The target was a DUF4358 domain-containing protein from Holdemania. Its site combined helices, strands and loops into a hydrophobic surface with a polar, partly acidic rim.

Target sequence: MWRIGKIMKKWSVLIAAALMMTGCQSPAADNRSRSVAEVMNQLSQKADPEQTLVDVEADQIDAFYFFEQGEVLEQQLKMASDTRADQIAVFEVAHPDQARKVIESSLEAMQQQNANYFPEEAAKLKQACIMNKGAIFAVVVGEAADAVCSAGLE

Starting nanobody (VHH) sequence: QVQLVESGGGLVQAGGSLRLSCAASGRTLFINAIGWFRQAQGKEREFVATITLVGGSTYYTNSVKGRFTISRDDATNTVYLQMNSLKPEDTAIYYCAAILLRKDGPPTTPSQYHYWGQGTQVTVSS

A model of the two together, with the target as the first chain:
């Protein structure tokens, strides 16, 4: 939703791009992407302040999120150790245009797996927050998901 | 993470029956299937039977079809293997195993399974 302002500015950027051939000085704008670990740490502080979520071993993450080989450059996943669907996932992806579909398909499979016996948890999964900034994607499932989605990734 | 606990093994005469149980605990929300493998002395671990936890689809190795039945107690995360008409060739350590959410074809290969129990000995005497 906040990207509507960027669409309105694309006309202005095209004009500025023609002028940028004369040389540009970067303001000290910090355009570096945060690491997966930095994003996970920040989201954990916001969405799991009581530290109830546990790291998932790296070689098991693809059992939950169905990225093909080579599509994820870095990833971390924290999940509840009991029957709660609560989780935080962070991915650095090779193809940002395709990553949201993979995440949505994975969450849908989690929802369908639990719809009959754990309908409250399936509902949490349906309301998951999926955010990205560039190639970094994050997923939050749980009571904090709406608040985290409203704030976005900085 | 997930713990799997087998029970029901033992010594039985050929032609007899045993019922194995597998109780799953811990992070069980995203288990797709629970199944049984067996390993006879000096041999590789082989597939026996698996049941999917959504849909209840069952898979059996050919040598046990018609003799073994896999089932699930819907009220618990417990899977059973009813073994009838047991033969000396069924003697092995029986392992319970679980597949997480991702499906990669029929659930008949050990490398598809993410969690394993400690095993229970089944011995069939002639």
């Amino acid at each position: 939703m906040w990207r509507i302002g960027k669409i309105m500015k694309k006309w202005s950027v095209l004009i500025a791009a023609a002028l940028m051939m004369t040389g540009c000085q970067s303001p000290a704008a910090d355009n570096r992407s945060r690491s997966v670990a930095e994003v996970m740490n920040q989201l954990s502080q916001k969405a799991d302040p009581e530290q109830t979520l546990v790291d998932v071993e790296a070689d098991q993450i693809d059992a939950f999120y169905f990225f093909e080989q080579g599509e994820v450059l870095e990833q971390q996943l924290k999940m509840a150790s009991d029957t709660r669907a609560d989780q935080i996932a962070v991915f650095e992806v090779a193809h940002p245009d395709q990553a949201r579909k993979v995440i949505e398909s994975s969450l849908e499979a989690m929802q369908q797996q639990n719809a009959n016996y754990f309908p409250e948890e399936a509902a949490k999964l349906k309301q998951a927050c999926i955010m990205n900034k560039g190639a970094i994607f994050a997923v939050v499932v749980g009571e904090a998901a709406d608040a985290v989605c409203s704030a976005g990734l900085e | 993470q997930v713990q799997l606990v087998e029970s029901g093994g033992g010594l039985v005469q050929a032609g007899g029956s045993l019922r194995l149980s597998c109780a799953a605990s811990g992070r069980t929300l995203f288990i797709n299937a629970i199944g049984w493998f067996r390993q006879a002395q000096g041999k590789e671990r082989e597939f026996v039977a698996t049941i999917t936890l959504v849909g209840g689809s069952t898979y059996y190795t050919n040598s046990v079809k018609g003799r073994f039945t896999i089932s699930r107690d819907d009220a618990t995360n417990t899977v059973y293997l009813q073994m009838n008409s047991l033969k000396p060739e069924d003697t092995a350590i029986y392992y319970c195993a679980a597949i997480l959410l991702r499906k990669d074809g029929p659930p008949t290969t050990p490398s598809q399974y993410h969690y394993w129990g400690q095993g229970t000995q089944v011995t069939v005497s002639s």

All structures and binding outcomes described here were computed rather than measured. Residues are numbered sequentially along each chain, not by an antibody scheme, and belong to the binder unless assigned to the target.

In the starting model, L29 and F30 of CDR1 and L100 and L101 of CDR3 supplied most of the hydrophobic contact, flanked by R27 and R102. A script chose the mutations. Each candidate was compared with the parent sequence, the best design at that point, and its mutations were carried forward only if it ranked higher.

With N32→A/L101→N, the binder ended up with far worse predicted binding. In the parent sequence, L101 of CDR3 lay against target F66, A109, M110 and Q113, whereas N32 of CDR1 only grazed target Q113. A polar amide would plausibly suit that largely nonpolar patch poorly, but the candidate could not be placed reliably and neither mutation was tested alone.

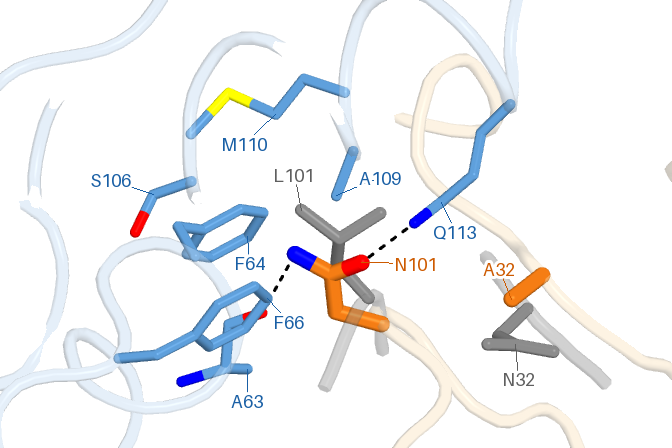
L101→N and N32→A near target F66, A109, M110 and Q113, with old side chains in gray, new ones in orange and target residues in blue. Only one of the repeated predictions is pictured each time, with dashes for its possible hydrogen bonds; the text follows the consensus of the predictions, so the two can differ.

For L53→F/V54→P/R102→D, the computed outcome was strongly negative for binding. L53 and V54 of CDR2 had met target Q113, the former only marginally. R102 of CDR3 had formed a salt bridge with target D62, hydrogen-bonded to the target backbone at D62 and A63, and rested on target A63 and F66. No dependable pose remained, and charge repulsion from the new aspartate was one possible cause.

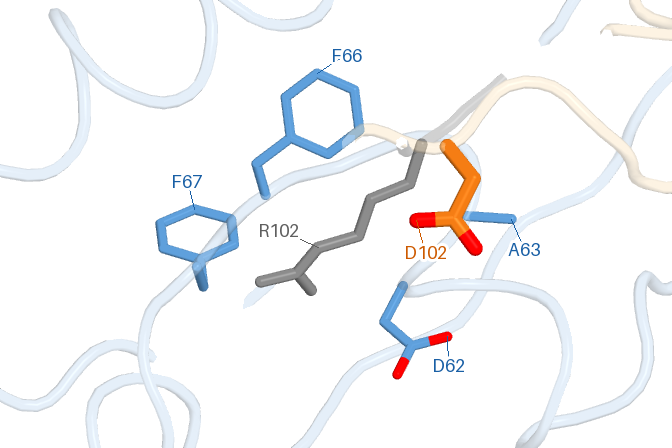
R102→D beside target D62, A63, F66 and F67.

The R27→L/I31→N candidate was predicted to bind the target far worse. Both CDR1 residues had made hydrogen bonds through their backbones, R27 to target S81 and I31 to target Q113, and R27 also leaned on target M79. Such bonds need no particular side chain, so altered packing or loop shape may explain why the model found no clear binding mode.

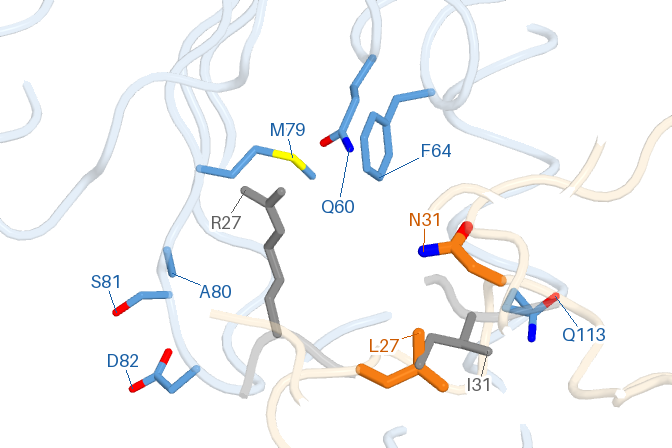
R27→L/I31→N laid onto the parent pose, near target M79, S81 and Q113.

With G26→Q/R27→H/L29→M applied, binding was expected to be greatly reduced. Within CDR1, G26 had skimmed target S81 to T83, next to the contacts of R27. L29 had nestled among target T83, A85, N114, F118 and E121, with a backbone hydrogen bond to target N114. Methionine preserved hydrophobicity but not leucine's branched shape, although the uncertain pose left its share of the loss unresolved.

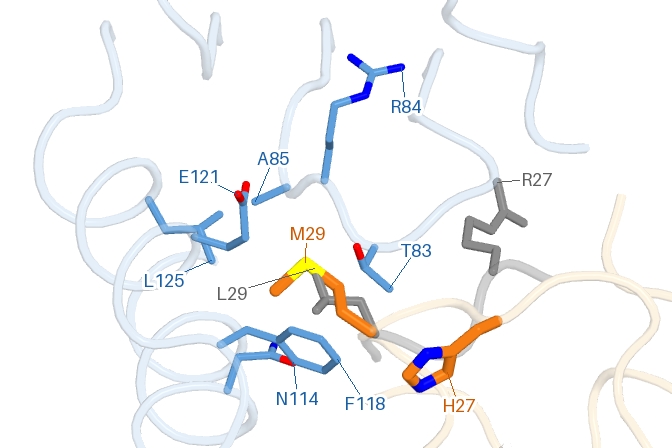
L29→M and R27→H with target T83, A85, N114 and F118.

As for N32→T/L101→Y/Y115→F, modelled binding ended up far worse. Tyrosine may have been too bulky for the space L101 occupied between target F66 and M110. Phenylalanine at CDR3 position 115 also lacked the hydroxyl that presumably hydrogen-bonded to target Q60. The new contacts could not be assigned with confidence.

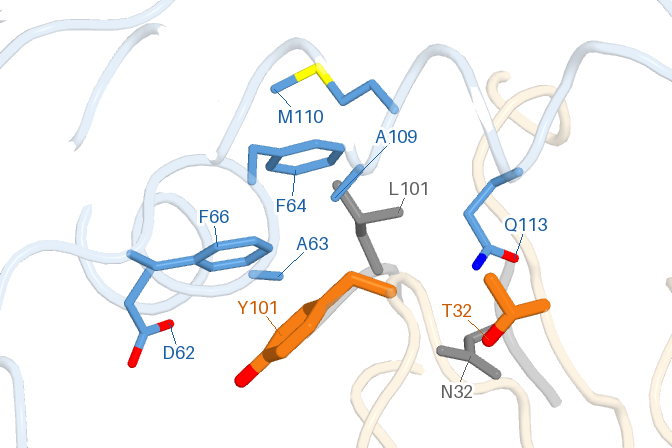
L101→Y and N32→T near target F66, A109, M110 and Q113.

Computed against the parent sequence, G26→D/F30→W/Y115→L was negative for binding. W30 in CDR1 kept the neighbours of F30, namely target F64, M79, A85, M110 and L125, and D26 remained peripheral. L115 lost the hydrogen bond to target Q60. Elsewhere, R27 lost its contact with target M79 and its backbone bond to target S81, and R102 lost its salt bridge to target D62. The pocket thus seemed to admit the larger ring, while the surrounding interface loosened.

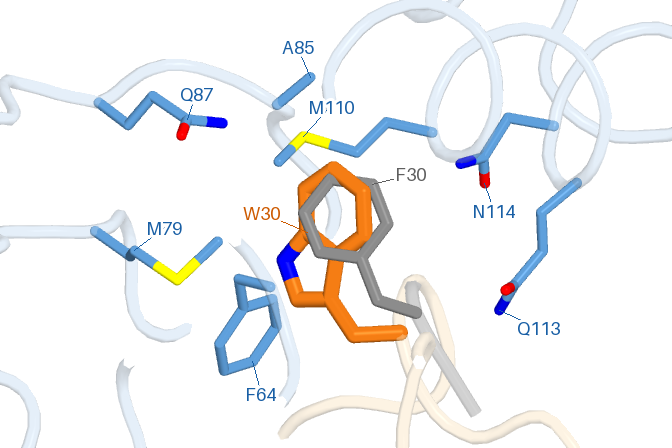
F30→W among target F64, M79, A85 and M110.

The G26→R/I31→L/N32→T candidate bound far worse in the prediction. R26 settled against target S81, V54 reached target Y117 and Y115 gained packing with target Q60. However, L31 no longer held target Q113, R27 left target M79, and the backbone bonds from R27 to target S81 and from L29 to target N114 disappeared. The added packing apparently could not replace the hydrogen bonds that positioned CDR1.

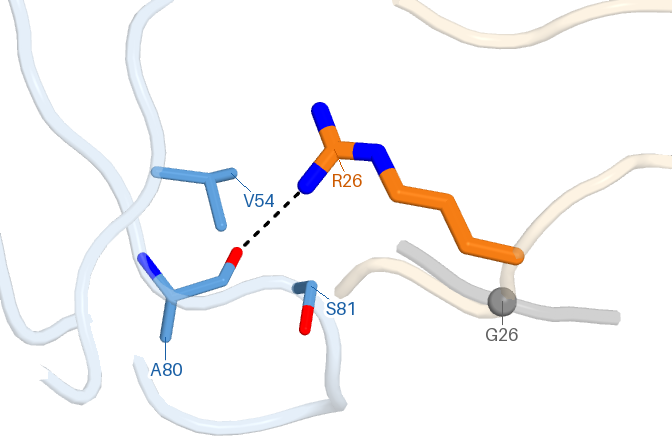
G26→R near target V54, A80 and S81.

With G26→M/L100→M/L101→I applied, predicted binding was sharply reduced. L100 of CDR3 had covered target A63 and F64, adjoining the patch occupied by L101. Both replacements were hydrophobic, yet no reliable complex emerged. Side-chain shape may have mattered, as may the loss of glycine's backbone freedom at position 26.

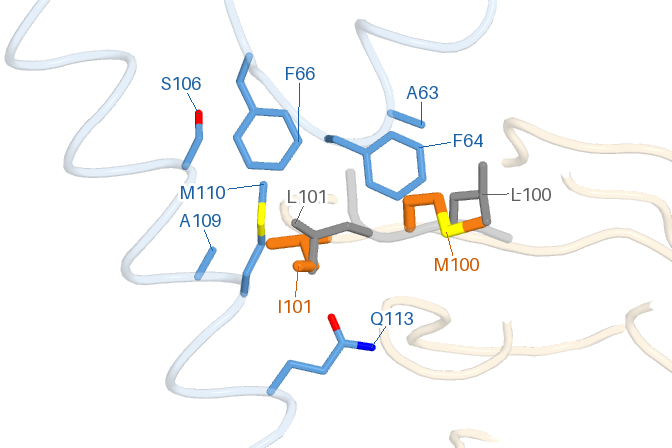
L101→I and L100→M against target A63, F64, F66 and M110.

As for S57→T/K103→Q/Q112→M, the binder ended up with better predicted binding, and this candidate became the parent sequence. Position 57 in CDR2 and positions 103 and 112 in CDR3 made no persistent target contact before or after mutation. R102 even lost its salt bridge to target D62, so the contacts did not explain the gain.

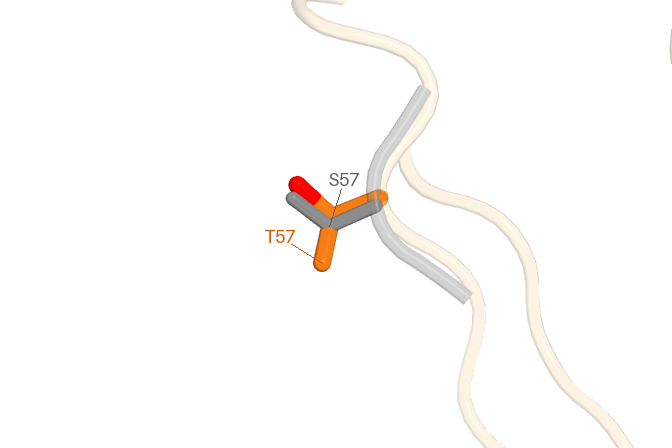
S57→T, with no target residue close enough to be drawn.

The computed effect of L29→T/L53→D on binding was negative. The smaller, more polar T29 retained only target T83 and F118 of leucine's partners and lost the backbone bond to target N114. D53 gained a hydrogen bond to target Q113, and R27 bonded to the target backbone at A80 and R84. Meanwhile, F30, V54 and L101 lost contact with target L125, Q113 and F64, respectively. The new polar bonds seemingly did not compensate for the lost packing.

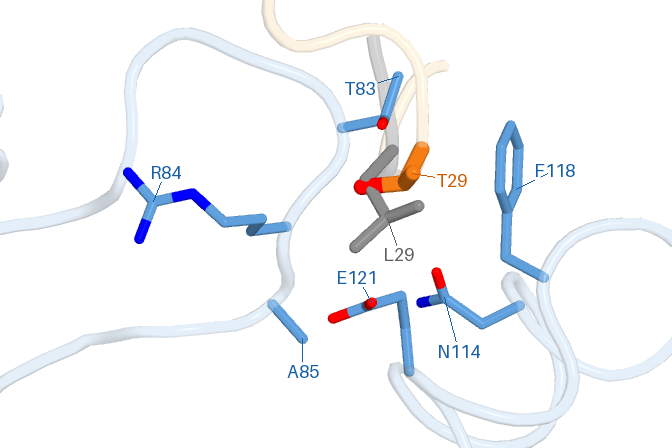
L29→T among target T83, A85, N114 and F118.

The L29→Y/L100→F candidate was expected to bind far worse. Aromatic rings replaced two interface leucines, one lodged beside target A85 and F118 and the other over target A63 and F64. Crowding at either site was a reasonable inference, though there was no trustworthy pose to confirm it.

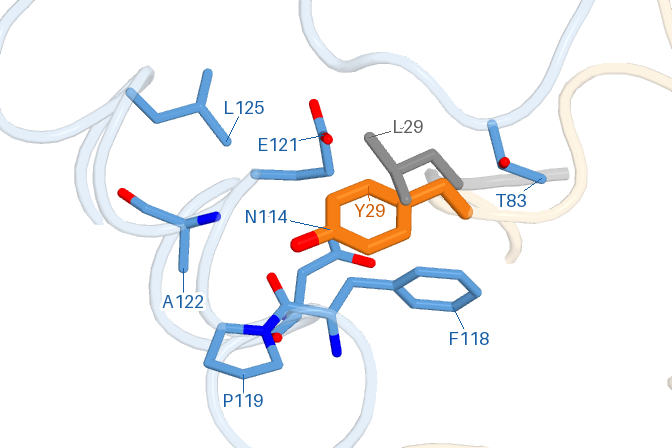
L29→Y laid onto the parent pose, near target T83, N114, F118 and E121.

With G26→A/I31→L/L53→V applied, modelled binding was greatly reduced. G26 and L53 had only brushed the target, and I31 had engaged target Q113 through its backbone. These sparse contacts did not explain the loss of a defined pose, although an effect on CDR1 conformation was possible.

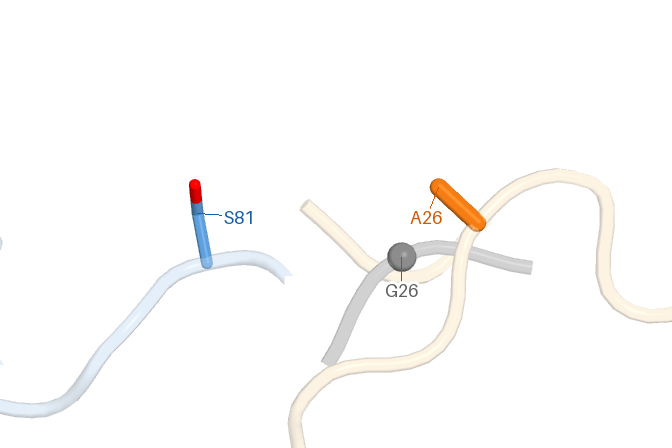
G26→A laid onto the parent pose, beside target S81.

With T28→I/S111→E, the binder ended up binding better in the model, and both mutations were carried forward. T28 in CDR1 had scarcely reached target D82 and T83, whereas I28 sat against target T83 and F118, extending the nonpolar contact beside L29. Position 111 in CDR3 remained without steady contact, but R102 gained a hydrogen bond to the backbone of target F67. Either mutation could have contributed.

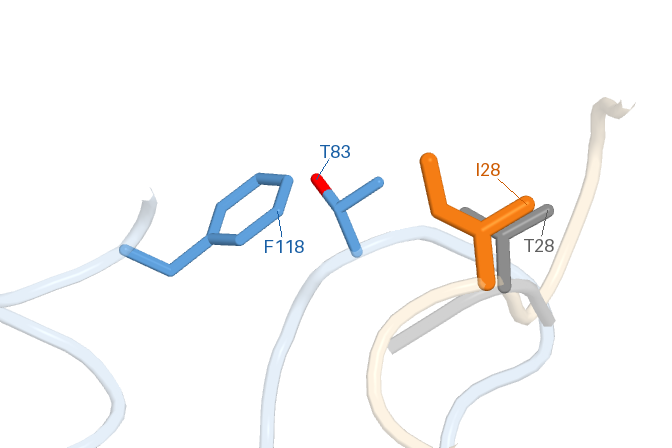
T28→I beside target T83 and F118.

Computed against this parent sequence, N32→S/T52→N/I99→L was positive for binding, and the candidate replaced it. S32 grazed target Q113 as N32 had, while positions 52 in CDR2 and 99 in CDR3 made no lasting contact in either form. L100 gained contact with target Q60, and I28 lost target F118. An indirect adjustment of the loops was plausible, but could not be traced to one mutation.

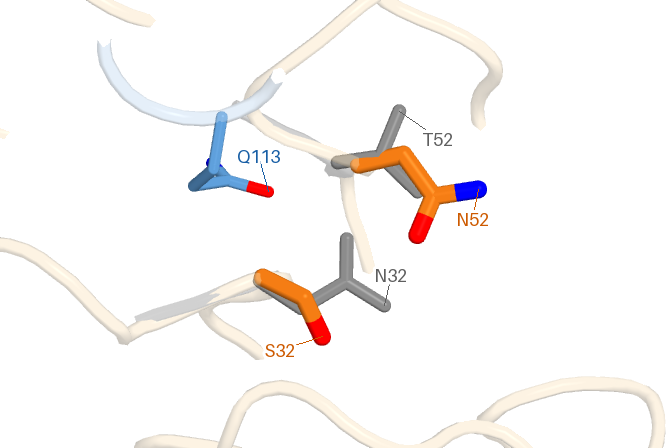
N32→S and T52→N with target Q113.

The L29→H/R102→Q/Y115→F candidate was predicted to bind far worse. In the parent sequence, R102 now formed a salt bridge with target E68 alongside its bonds to the target backbone, and neutral glutamine could not supply that charge. Histidine brought a polar ring into the L29 pocket, and F115 lacked a hydroxyl for target Q60. Any of these might have accounted for the poorly defined complex.

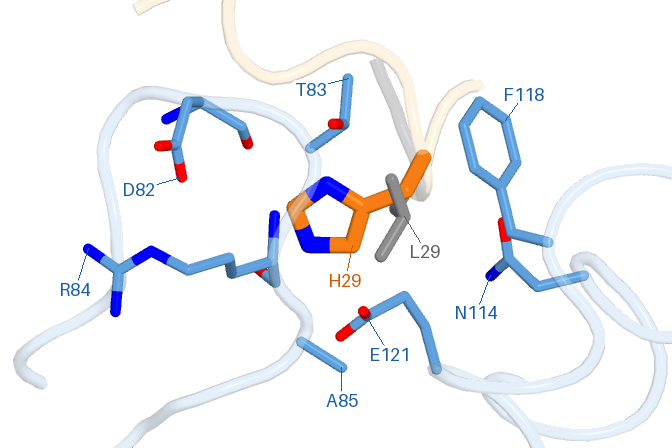
L29→H laid onto the parent pose, near target T83, A85, N114 and F118.

With L29→F/L101→Y/Y115→R applied, binding was expected to fall steeply. Rings replaced the leucines facing target F118 and F66, and arginine replaced the tyrosine bonded to target Q60. The binder could not be positioned with confidence, as in earlier candidates with an aromatic residue at 29 or 101, which suggested limited room at those sites.

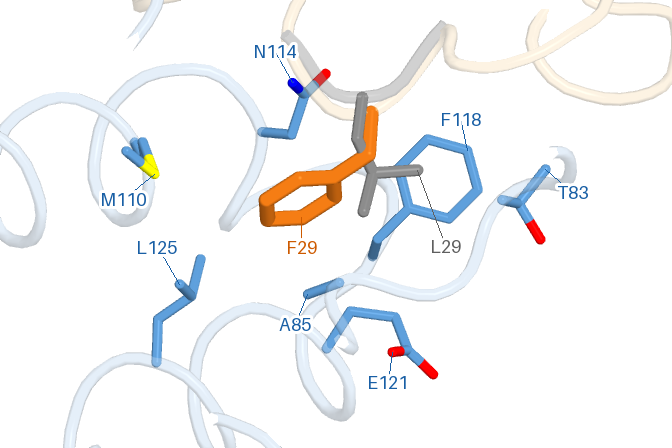
L29→F among target T83, A85, N114, F118 and L125.

As for R27→M/I31→V/L101→I, predicted binding ended up worse. V31 kept the backbone bond to target Q113, and I101 kept leucine's partners. M27 lay against target F64 and M79 but lost both packing and backbone bonding with target S81. H114 gained contact with target A63, while L100 lost target Q60. Release of the target loop at S81 offered one explanation, though it was not isolated.

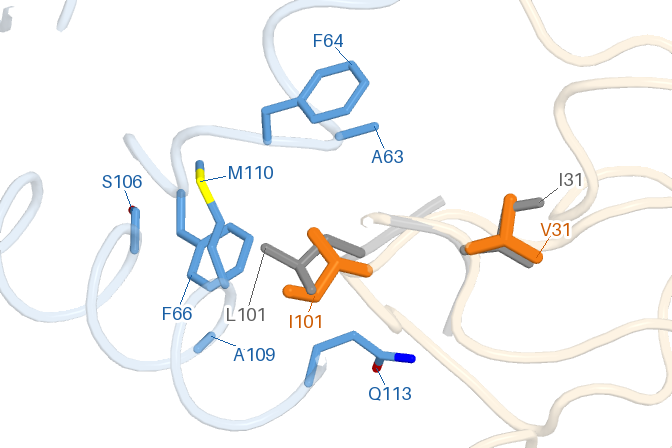
L101→I and I31→V near target F66, A109, M110 and Q113.

For G26→L/L100→T, the computed outcome was strongly negative for binding. L100 had spanned target Q60, A63 and F64, a surface that the shorter, polar threonine would probably cover less well. G26 had made only glancing contact, but leucine may have constrained the backbone there. No reliable pose was available to distinguish these explanations.

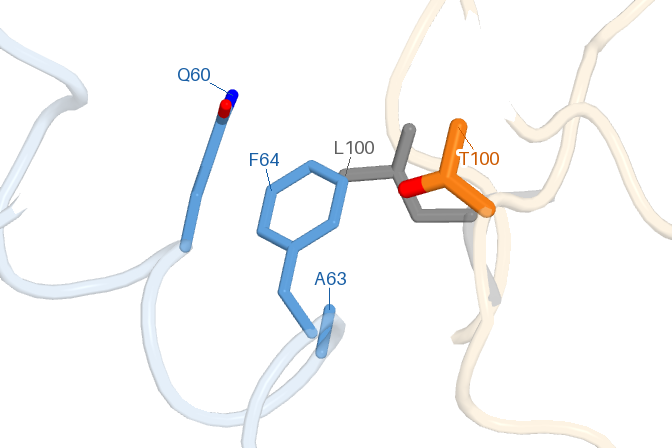
L100→T laid onto the parent pose, beside target Q60, A63 and F64.

The best design overall carried T28→I/N32→S/T52→N/S57→T/I99→L/K103→Q/S111→E/Q112→M. It was predicted to bind far better than the starting nanobody. Its confidently modelled interface kept the original core and also placed framework residues R72 and D74 against target Y117.

Final sequence: QVQLVESGGGLVQAGGSLRLSCAASGRILFISAIGWFRQAQGKEREFVATINLVGGTTYYTNSVKGRFTISRDDATNTVYLQMNSLKPEDTAIYYCAALLLRQDGPPTTPEMYHYWGQGTQVTVSS

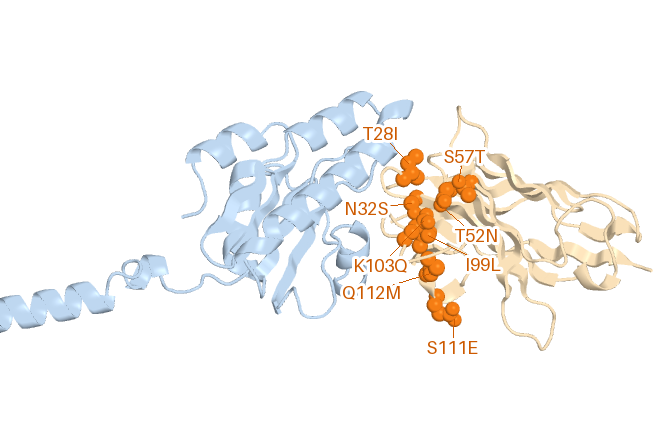
The final complex, with the target in pale blue, the binder in pale orange and side chains that differ from the start as orange spheres.

Taken together, the predictions favored a closely fitted hydrophobic core: leucine at 29 beside target A85 and F118, phenylalanine at 30 among target F64, M79 and M110, and leucines at 100 and 101 over target A63, F64 and F66. Around it they favored R27 against target M79 and S81, intact CDR1 backbone bonds to target S81, N114 and Q113, a positive arginine at 102 near target D62 and E68, and a hydrogen-bonding tyrosine at 115 for target Q60.

Candidates fared worse in the predictions when they replaced G26 or I31, put aromatic or polar residues at 29, 100 or 101, or removed the positive charge at 27 or 102. Even conservative changes to the core leucines appeared only in poorer candidates, although mutations always came in groups and individual effects remained inferences. The favored designs left the core intact and varied positions at its edge or outside direct contact.